Designing an antibody Fv against archaeal ribosomal protein eL31

How does an antibody grip a surface crowded with arginine and lysine? These long, charged side chains are well solvated, and burying them is costly unless new partners replace the water. The site considered here, on the archaeal large ribosomal subunit protein eL31, mixes them with acidic and nonpolar residues across helices, strands and loops. Every structure and outcome below comes from computation, not experiment.

The target sequence is: MERVYVIPLRDVKRVPRTIRSPKAIRIVREFMQRHMKSDDIVIDSAVNEKIWERGIQKVPPKIKVKATKEEDGSVLVTLVE

The starting Fv is: VH: QVQLVQSGAEVKKPGSSVKVSCKASGGSVYDGALSWVRQAPGQGLEWMGWIILMLDATNYAQKFQGRVIITADESSNTAYMELNSLKSEDTAVYYCAKEAPPEDYEETGDFPEGLDIWGQGTMVTVSS VL: DIVLTQTPLSLPVSLGDQASISCRSSQSVLDDEGTTWLHWYLQKPGQSPKLLIYKVSNRLSGVPDRFSGSGSGTDFTLKISRVEAEDLGVYFCSQDLDDYPDTFGAGTKLELK

Co-folded model of the target and the binder:
Amino acid sequence: MERVYVIPLRDVKRVPRTIRSPKAIRIVREFMQRHMKSDDIVIDSAVNEKIWERGIQKVPPKIKVKATKEEDGSVLVTLVE
Amino acid sequence: QVQLVQSGAEVKKPGSSVKVSCKASGGSVYDGALSWVRQAPGQGLEWMGWIILMLDATNYAQKFQGRVIITADESSNTAYMELNSLKSEDTAVYYCAKEAPPEDYEETGDFPEGLDIWGQGTMVTVSS
Amino acid sequence: DIVLTQTPLSLPVSLGDQASISCRSSQSVLDDEGTTWLHWYLQKPGQSPKLLIYKVSNRLSGVPDRFSGSGSGTDFTLKISRVEAEDLGVYFCSQDLDDYPDTFGAGTKLELK
């Protein structure tokens, strides 16, 4: 099963600048757990690289990703350009 | 669909504390910011602070720093605002409010922002 | 803190009038991504506030098209093309720019003459 999501990341701009990119990754993981109903979320390196692209403080306001639920029940999250 | 229901009115003496609850239904207190805003009688709106439980983050207006504690409990789906060292100037209606989650995450790049969902308000009266 | 100054504080109208409410911020509410974090709320008598307009000009779903928001820099306007009885109440502008405490304007009471 595949789904494409645009995930808003604005909430991280409410937290201290020094923790924004790690918190953005947490937003993506929690979003996938809720929307794909899985605790086993595998975030592809491209997603992580996009969030960190401008350093720890400059998180993009949103990120477009593809969620693919694998046969073992895990969810692979890949970047959509 | 998301609704916020607050605890009932309270009468307090100066120097005491109040803890107002805000129970969510049709949505979760866990994700997104939940804010507390107060309104003294005949006055405007005053932001007190917010919590984002998923991010373990709180932020308080400078005026209330050291007197306000905002918490949330995911299991009961309830947020709380505790205001300590009450003064007569703290007499107000206290609101909880939050941003509604987007209905559709598939294509939109424009998410509604701002406090779309408000509780009914809790009157807190501080008098000797 | 970012101060929001609303004018007028009281706006008497007749039903069917056009109404215009001003909000001026003490500094820009534009973020580094190009978004202006200025919103409008209506509080009807005896009710909680309700969001009308977000990010300057975007009407929330269900808000009639007689409401419009505009502005740039530090000057913003809410306009009602034809006032109806259900529009009466107090209008607040608000900002929630990152790295600043959220603030509200003092309010503009829209009331019948």
């Amino acid at each position: 099963m595949e789904r494409v999501y645009v995930i808003p990341l604005r909430d991280v701009k409410r937290v201290p600048r020094t923790i924004r990119s790690p918190k953005a990754i947490r937003i993506v993981r929690e979003f996938m757990q809720r929307h794909m109903k899985s605790d086993d979320i595998v975030i592809d390196s491209a997603v992580n690289e996009k969030i960190w692209e401008r350093g720890i403080q400059k998180v993009p306001p949103k990120i477009k990703v593809k969620a693919t639920k694998e046969e073992d029940g895990s969810v692979l999250v890949t970047l959509v350009e | 669909q998301v609704q916020l229901v607050q605890s009932g009115a309270e009468v307090k003496k100066p120097g005491s504390s109040v803890k107002v609850s805000c129970k969510a239904s049709g949505g979760s207190v866990y994700d997104g910011a939940l804010s507390w805003v107060r309104q003294a009688p005949g006055q405007g709106l005053e932001w007190m602070g917010w919590i984002i439980l998923m991010l373990d983050a709180t932020n308080y207006a400078q005026k209330f720093q050291g007197r306000v504690i905002i918490t949330a409990d995911e299991s009961s789906n309830t947020a709380y605002m505790e205001l300590n060292s009450l003064k007569s100037e703290d007499t107000a209606v206290y609101y909880c409010a939050k941003e509604a989650p987007p209905e559709d995450y598939e294509e939109t790049g424009d998410f509604p922002e701002g406090l779309d969902i408000w509780g009914q308000g809790t009157m807190v009266t501080v008098s000797s | 803190d970012i101060v929001l100054t609303q004018t007028p504080l009281s706006l008497p109208v007749s039903l069917g009038d056009q109404a215009s409410i001003s909000c001026r911020s003490s500094q820009s509410v534009l973020d580094d991504e190009g978004t202006t974090w200025l919103h409008w709320y209506l509080q009807k008598p005896g009710q909680s506030p309700k969001l009308l307009i977000y990010k300057v000009s975007n009407r929330l779903s269900g808000v009639p098209d007689r409401f419009s928001g505009s502005g740039s820099g530090t000057d913003f306007t809410l306009k009602i093309s034809r006032v109806e009885a259900e529009d009466l109440g107090v209008y607040f502008c608000s900002q929630d720019l990152d790295d600043y405490p959220d603030t509200f304007g003092a309010g503009t009471k829209l009331e019948l003459k």

Numbering is sequential along each chain, rather than following an antibody convention. Each variant is made from the best design so far and compared with it, and its substitutions carry forward only if it improves on that design.

The first variant is heavy D56G + heavy E106I. Heavy Asp56, in CDR-H2, forms a salt bridge with target Arg26, while heavy Glu106, in CDR-H3, grazes target Val4 and Val6. The pair is disfavored by the calculation. The isoleucine rests against target Tyr5, but the glycine makes no lasting contact, so the added packing may not repay the lost charge pair.

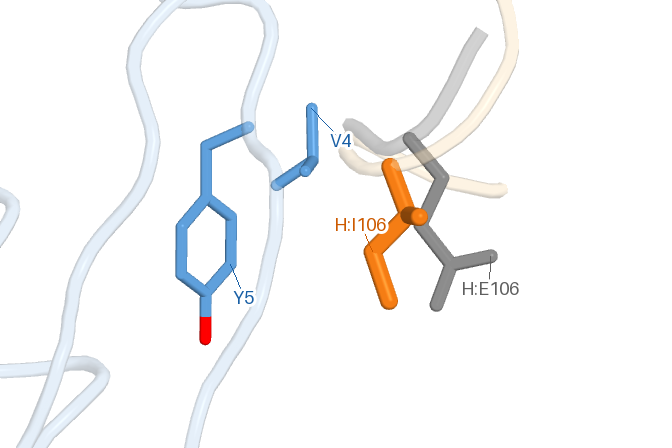
Heavy E106I near target Val4 and Tyr5, with the old side chain gray, the new one orange and target residues blue. In every panel, a dashed line is a polar contact in that particular model; only those that persist from model to model count as bonds in the text.

Heavy Y105V + heavy E107V alters CDR-H3. Heavy Tyr105 lies against target Pro8, Phe31 and His35 and shares a backbone hydrogen bond with target Val6, which heavy Glu107 brushes. The modelled interface deteriorates. Both valines only skim the target strand, and although neighboring loop residues take up target Pro8 and His35, they probably replace the aromatic ring poorly.

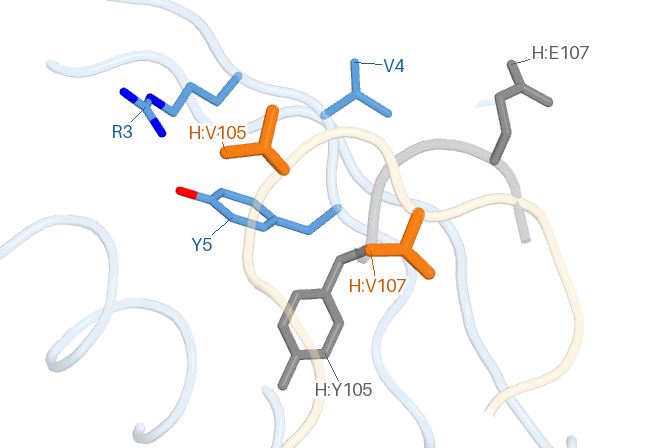
Heavy Y105V + heavy E107V near target Arg3, Val4 and Tyr5, with the old binder laid onto the new pose.

Heavy D31E lengthens a CDR-H1 acid that pairs with target Arg34. Predicted affinity is essentially unchanged, so the aspartate stays. Glutamate makes the same salt bridge, suggesting that the flexible arginine accommodates either length.

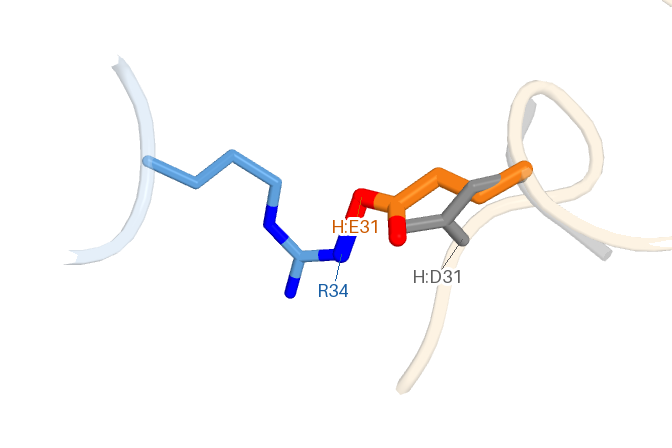
Heavy D31E beside target Arg34.

Light D102T replaces a CDR-L3 aspartate in marginal contact with target Arg14. The calculation has no real preference. Threonine makes no steady contact, and the original acid appears to contribute little here.

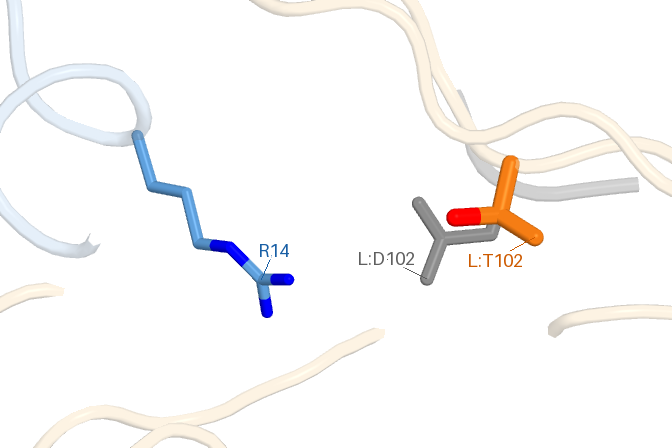
Light D102T shown with target Arg14.

Heavy A33N puts an amide in CDR-H1, where alanine sits against target Arg14. The modelled interface fares about the same. Asparagine scarcely meets the arginine and heavy Met54 loses target Ile27, but light Asp102 gains a salt bridge to target Arg14. These changes may cancel.

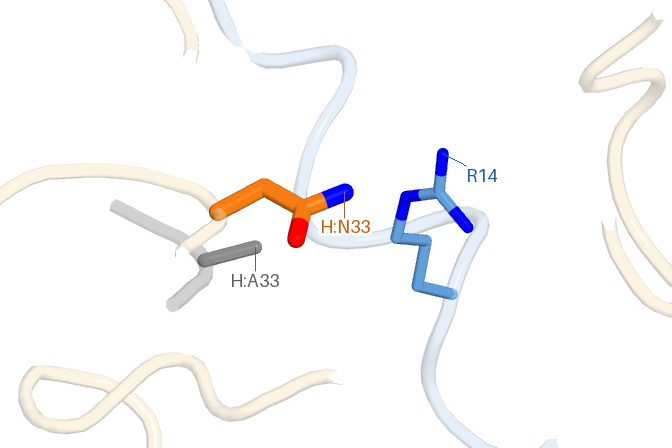
Heavy A33N shown with target Arg14.

Next comes heavy Y30R + heavy L55H. Heavy Tyr30, in CDR-H1, touches and hydrogen-bonds to target Glu30. Heavy Leu55, in CDR-H2, nestles among target Asp11, Val15, Lys23 and Ile27, with a backbone hydrogen bond to the lysine. This variant is expected to reduce affinity. Arginine pairs with target Glu30 but approaches the like charge of target Arg26, while histidine loses the hydrogen bond and the contact with target Asp11. A polar ring may suit this partly aliphatic niche poorly, though either substitution could be responsible.

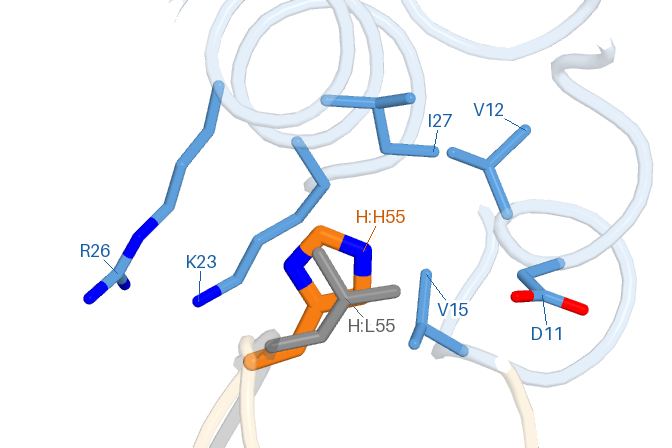
Heavy L55H among target Asp11, Val12, Val15, Lys23, Arg26 and Ile27.

Heavy Y30R + heavy I52L again replaces the tyrosine on target Glu30, now along with a CDR-H2 isoleucine lying against target Asp11 and Arg14. The calculation favors this pair, which becomes the best design so far. Leucine keeps the same partners, and arginine again bridges to target Glu30 near Arg26. Target Arg10 also trades its salt bridges to light Asp96 and Asp98 for one to heavy Glu113. The gain could come from the new charge pairs or a subtler fit of the leucine.

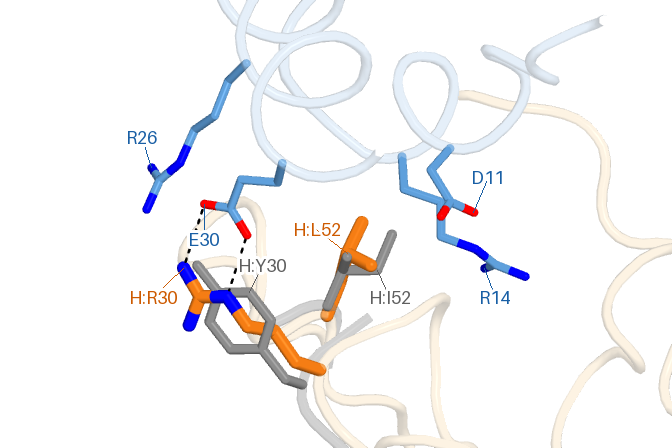
Heavy Y30R + heavy I52L with target Asp11, Arg14, Arg26 and Glu30.

Heavy E113D + light D96E changes the reach of two acids. Heavy Glu113, in CDR-H3, pairs with target Arg10, and light Asp96, in CDR-L3, now has a backbone hydrogen bond to target Lys13. The modelled interface improves, and both substitutions carry forward. The shorter heavy Asp113 still holds target Arg10, while the longer light Glu96 forms a salt bridge with target Arg14. Net charge is unchanged, so carboxylate placement is the likely cause.

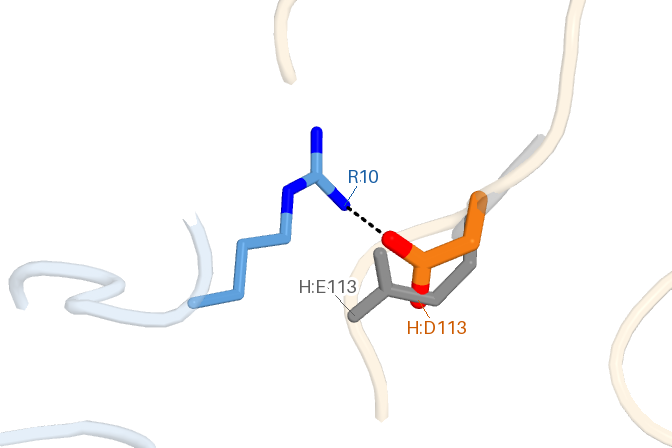
Heavy E113D beside target Arg10.

Heavy L52I + heavy D113E restores two starting residues, replacing the leucine on target Asp11 and Arg14 and the aspartate paired with target Arg10. The reversal is disfavored by the calculation. Isoleucine keeps the same neighbors, but glutamate no longer engages the target, and light Asp98 loses salt bridges to target Lys13 and Arg17. Since heavy Glu113 reaches target Arg10 in an earlier design, its fit seems to depend on its surroundings.

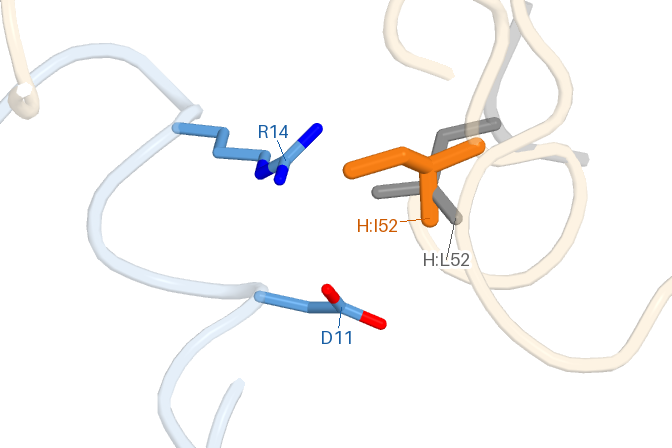
Heavy L52I beside target Asp11 and Arg14.

In heavy Y105N + heavy D113S, small polar residues replace the tyrosine on target Tyr5, Pro8, Phe31 and His35 and the acid on target Arg10. The change is expected to reduce affinity. Asparagine only brushes target Tyr5 and Val6, serine has no stable partner, and light Asp98 loses salt bridges too. Lost packing and lost charge pairing probably both matter.

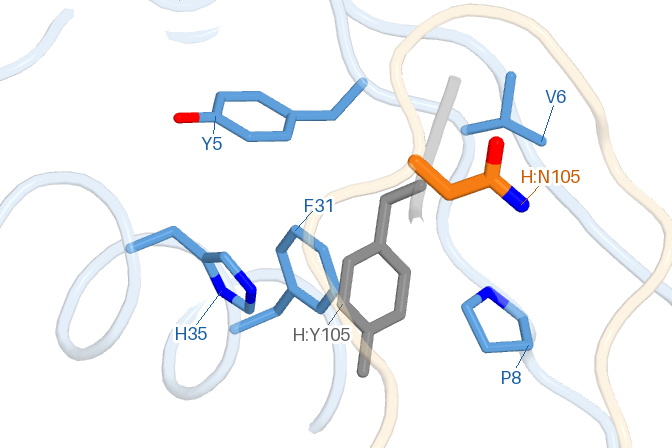
Heavy Y105N with target Tyr5, Val6, Pro8, Phe31 and His35.

Light D32R + light D99E changes a CDR-L1 acid paired with target Arg17 and a CDR-L3 acid paired with target Arg17 and Arg20. Here the modelled interface deteriorates. The new arginine hydrogen-bonds to target Gln57 but sits close to target Arg17 and Lys58. The glutamate keeps target Arg20, loses Arg17 and gains a backbone hydrogen bond to Lys13. Turning attraction into repulsion at target Arg17 is a plausible cause.

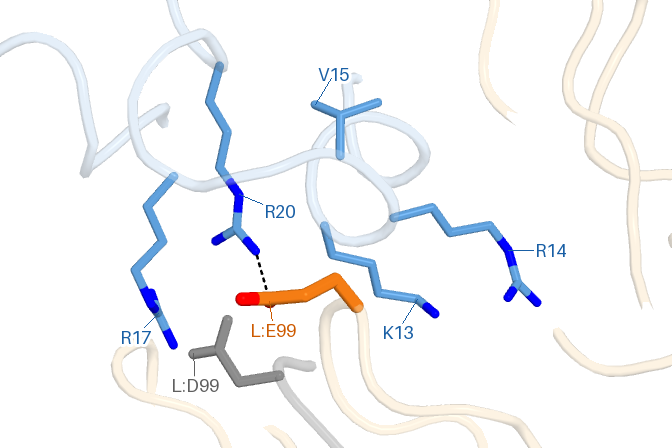
Light D99E with target Lys13, Arg14, Val15, Arg17 and Arg20.

Heavy Y105E + light E33Y puts an acid where tyrosine covers the patch around target Pro8, and a ring where a CDR-L1 glutamate pairs with target Arg54. The calculation disfavors the exchange. Light Tyr33 spreads over target Arg54 and Lys58 through Pro61, hydrogen-bonding to the lysine's backbone, whereas heavy Glu105 merely grazes target Tyr5. The new packing apparently cannot offset what is given up.

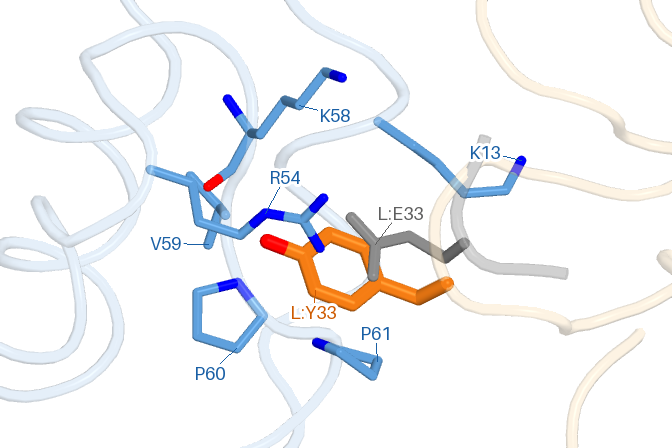
Light E33Y with target Lys13, Arg54, Lys58, Val59, Pro60 and Pro61.

Heavy R30E + light D99A replaces the arginine paired with target Glu30 and the aspartate paired with target Arg17 and Arg20. Together they are expected to reduce affinity sharply. The new glutamate faces the like charge of target Glu30, alanine offers only a backbone hydrogen bond to target Lys13, and light Asp98 lets go of that lysine. Repulsion on top of broken salt bridges in both chains probably explains the size of the effect.

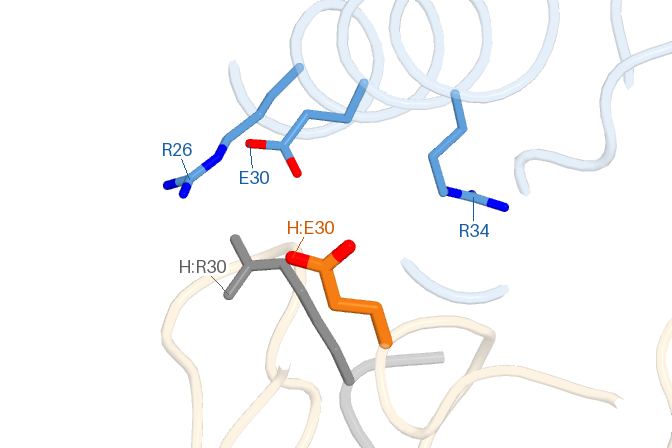
Heavy R30E with target Arg26, Glu30 and Arg34.

Heavy Y105S changes only the tyrosine that contacts target Tyr5, Pro8, Phe31 and His35 and bonds to the backbone of target Val6. Serine is disfavored by the calculation. It retains just a faint contact with that valine, without the hydrogen bond. This variant isolates the position, and suggests that the ring both covers the patch and holds its own backbone against the target strand.

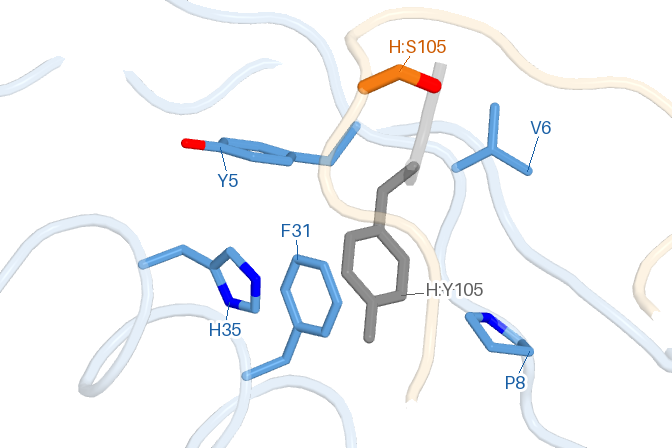
Heavy Y105S with target Tyr5, Val6, Pro8, Phe31 and His35.

Heavy R30V + heavy Y105Q replaces both the partner of target Glu30 and the ring over target Pro8 and Phe31. The modelled interface deteriorates greatly. Valine finds no lasting contact, and glutamine hardly reaches target Val4. Releasing two separate parts of the site at once is the likely reason.

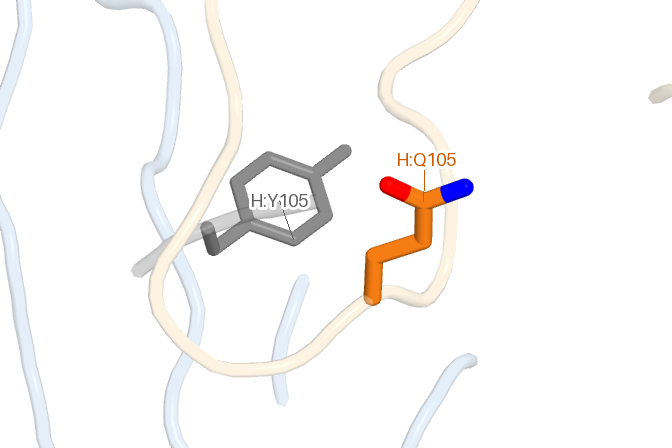
Heavy Y105Q, with the old binder laid onto the new pose and no target residue near enough to draw.

Heavy G32S adds a small side chain in CDR-H1, where glycine lightly touches target Asp11. It is expected to enhance affinity, and this variant becomes the best design so far. Serine makes the same marginal contact, so its own contacts do not explain the gain. Neighboring heavy Asp31 now lies against target Arg34, perhaps because replacing glycine steadies the loop.

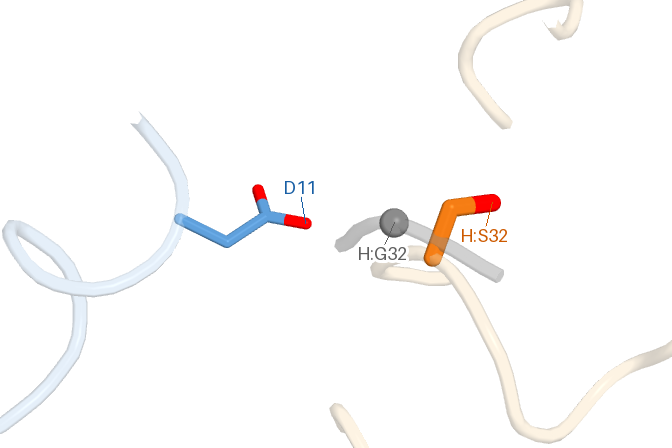
Heavy G32S near target Asp11.

Heavy R30K keeps the positive charge of the arginine that pairs with target Glu30 close to target Arg26. The calculation disfavors lysine. It preserves the salt bridge and avoids the nearby like charge, yet heavy Asp31 loses both its packing and its salt bridge with target Arg34. The cost may therefore be indirect, through the arrangement of CDR-H1.

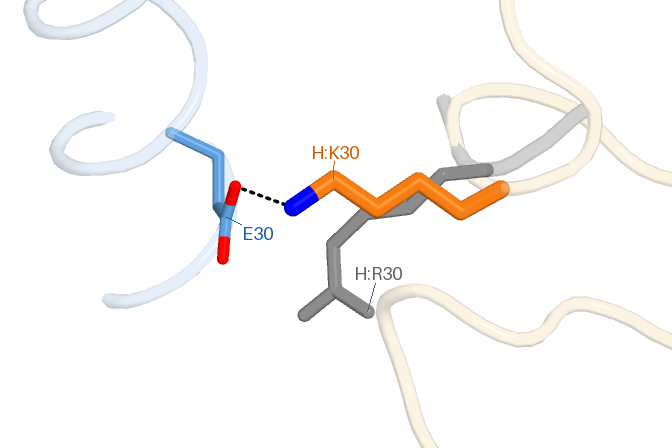
Heavy R30K beside target Glu30.

Heavy E99G + heavy E107D alters two CDR-H3 acids. Heavy Glu99 pairs with target Arg14 near the like charge of target Asp11, and heavy Glu107 now lies against target Lys64 in a salt bridge. The combination is expected to reduce affinity. Glycine has no steady partner, aspartate only skims target Val6, and heavy Tyr105 loses its backbone hydrogen bond and its hold on target Pro8 and Phe31. The loop probably shifts, though neither substitution can be singled out.

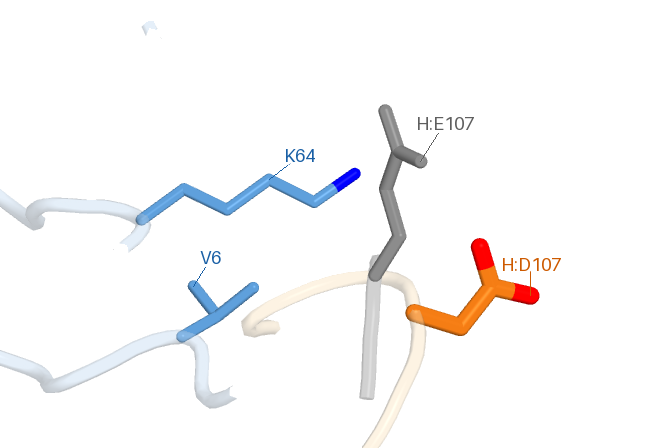
Heavy E107D with target Val6 and Lys64.

The best design overall carries heavy Y30R + heavy G32S + heavy I52L + heavy E113D + light D96E. The calculation favors it strongly over the start and predicts its interface with confidence.

Its sequence is: VH: QVQLVQSGAEVKKPGSSVKVSCKASGGSVRDSALSWVRQAPGQGLEWMGWILLMLDATNYAQKFQGRVIITADESSNTAYMELNSLKSEDTAVYYCAKEAPPEDYEETGDFPDGLDIWGQGTMVTVSS VL: DIVLTQTPLSLPVSLGDQASISCRSSQSVLDDEGTTWLHWYLQKPGQSPKLLIYKVSNRLSGVPDRFSGSGSGTDFTLKISRVEAEDLGVYFCSQELDDYPDTFGAGTKLELK

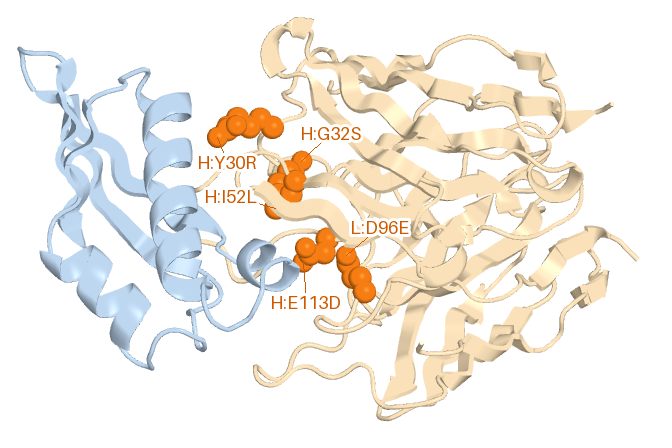
The whole final complex, with the target pale blue, the binder pale orange and the side chains that differ from the start as orange spheres.

Against this target, the predictions favor well-placed acids around an aromatic anchor. The anchor is heavy Tyr105, on target Tyr5, Pro8, Phe31 and His35, and every variant that replaces it is disfavored. Among the acids, heavy Asp113 meets target Arg10, heavy Glu99 and light Glu96 meet target Arg14, and light Asp32, Asp98 and Asp99 together cover target Arg17 and Arg20. Heavy Asp56, heavy Glu107 and light Glu33 pair with target Arg26, Lys64 and Arg54, respectively. The case for these acids rests on modelled contacts and paired substitutions, so their individual worth is uncertain.

Along the target's helical face, the calculation prefers arginine to lysine at heavy position 30, opposite target Glu30, accepts either acid at heavy 31, and prefers serine to glycine at heavy 32. Heavy Leu52, Met54 and Leu55 supply nonpolar packing. The predictions argue against small or nonaromatic residues at heavy 105, an acid facing target Glu30, a base facing target Arg17, and stripping away acids that hold salt bridges. They also caution against treating side chains of equal charge as interchangeable, since reach and shape appear to matter here as well.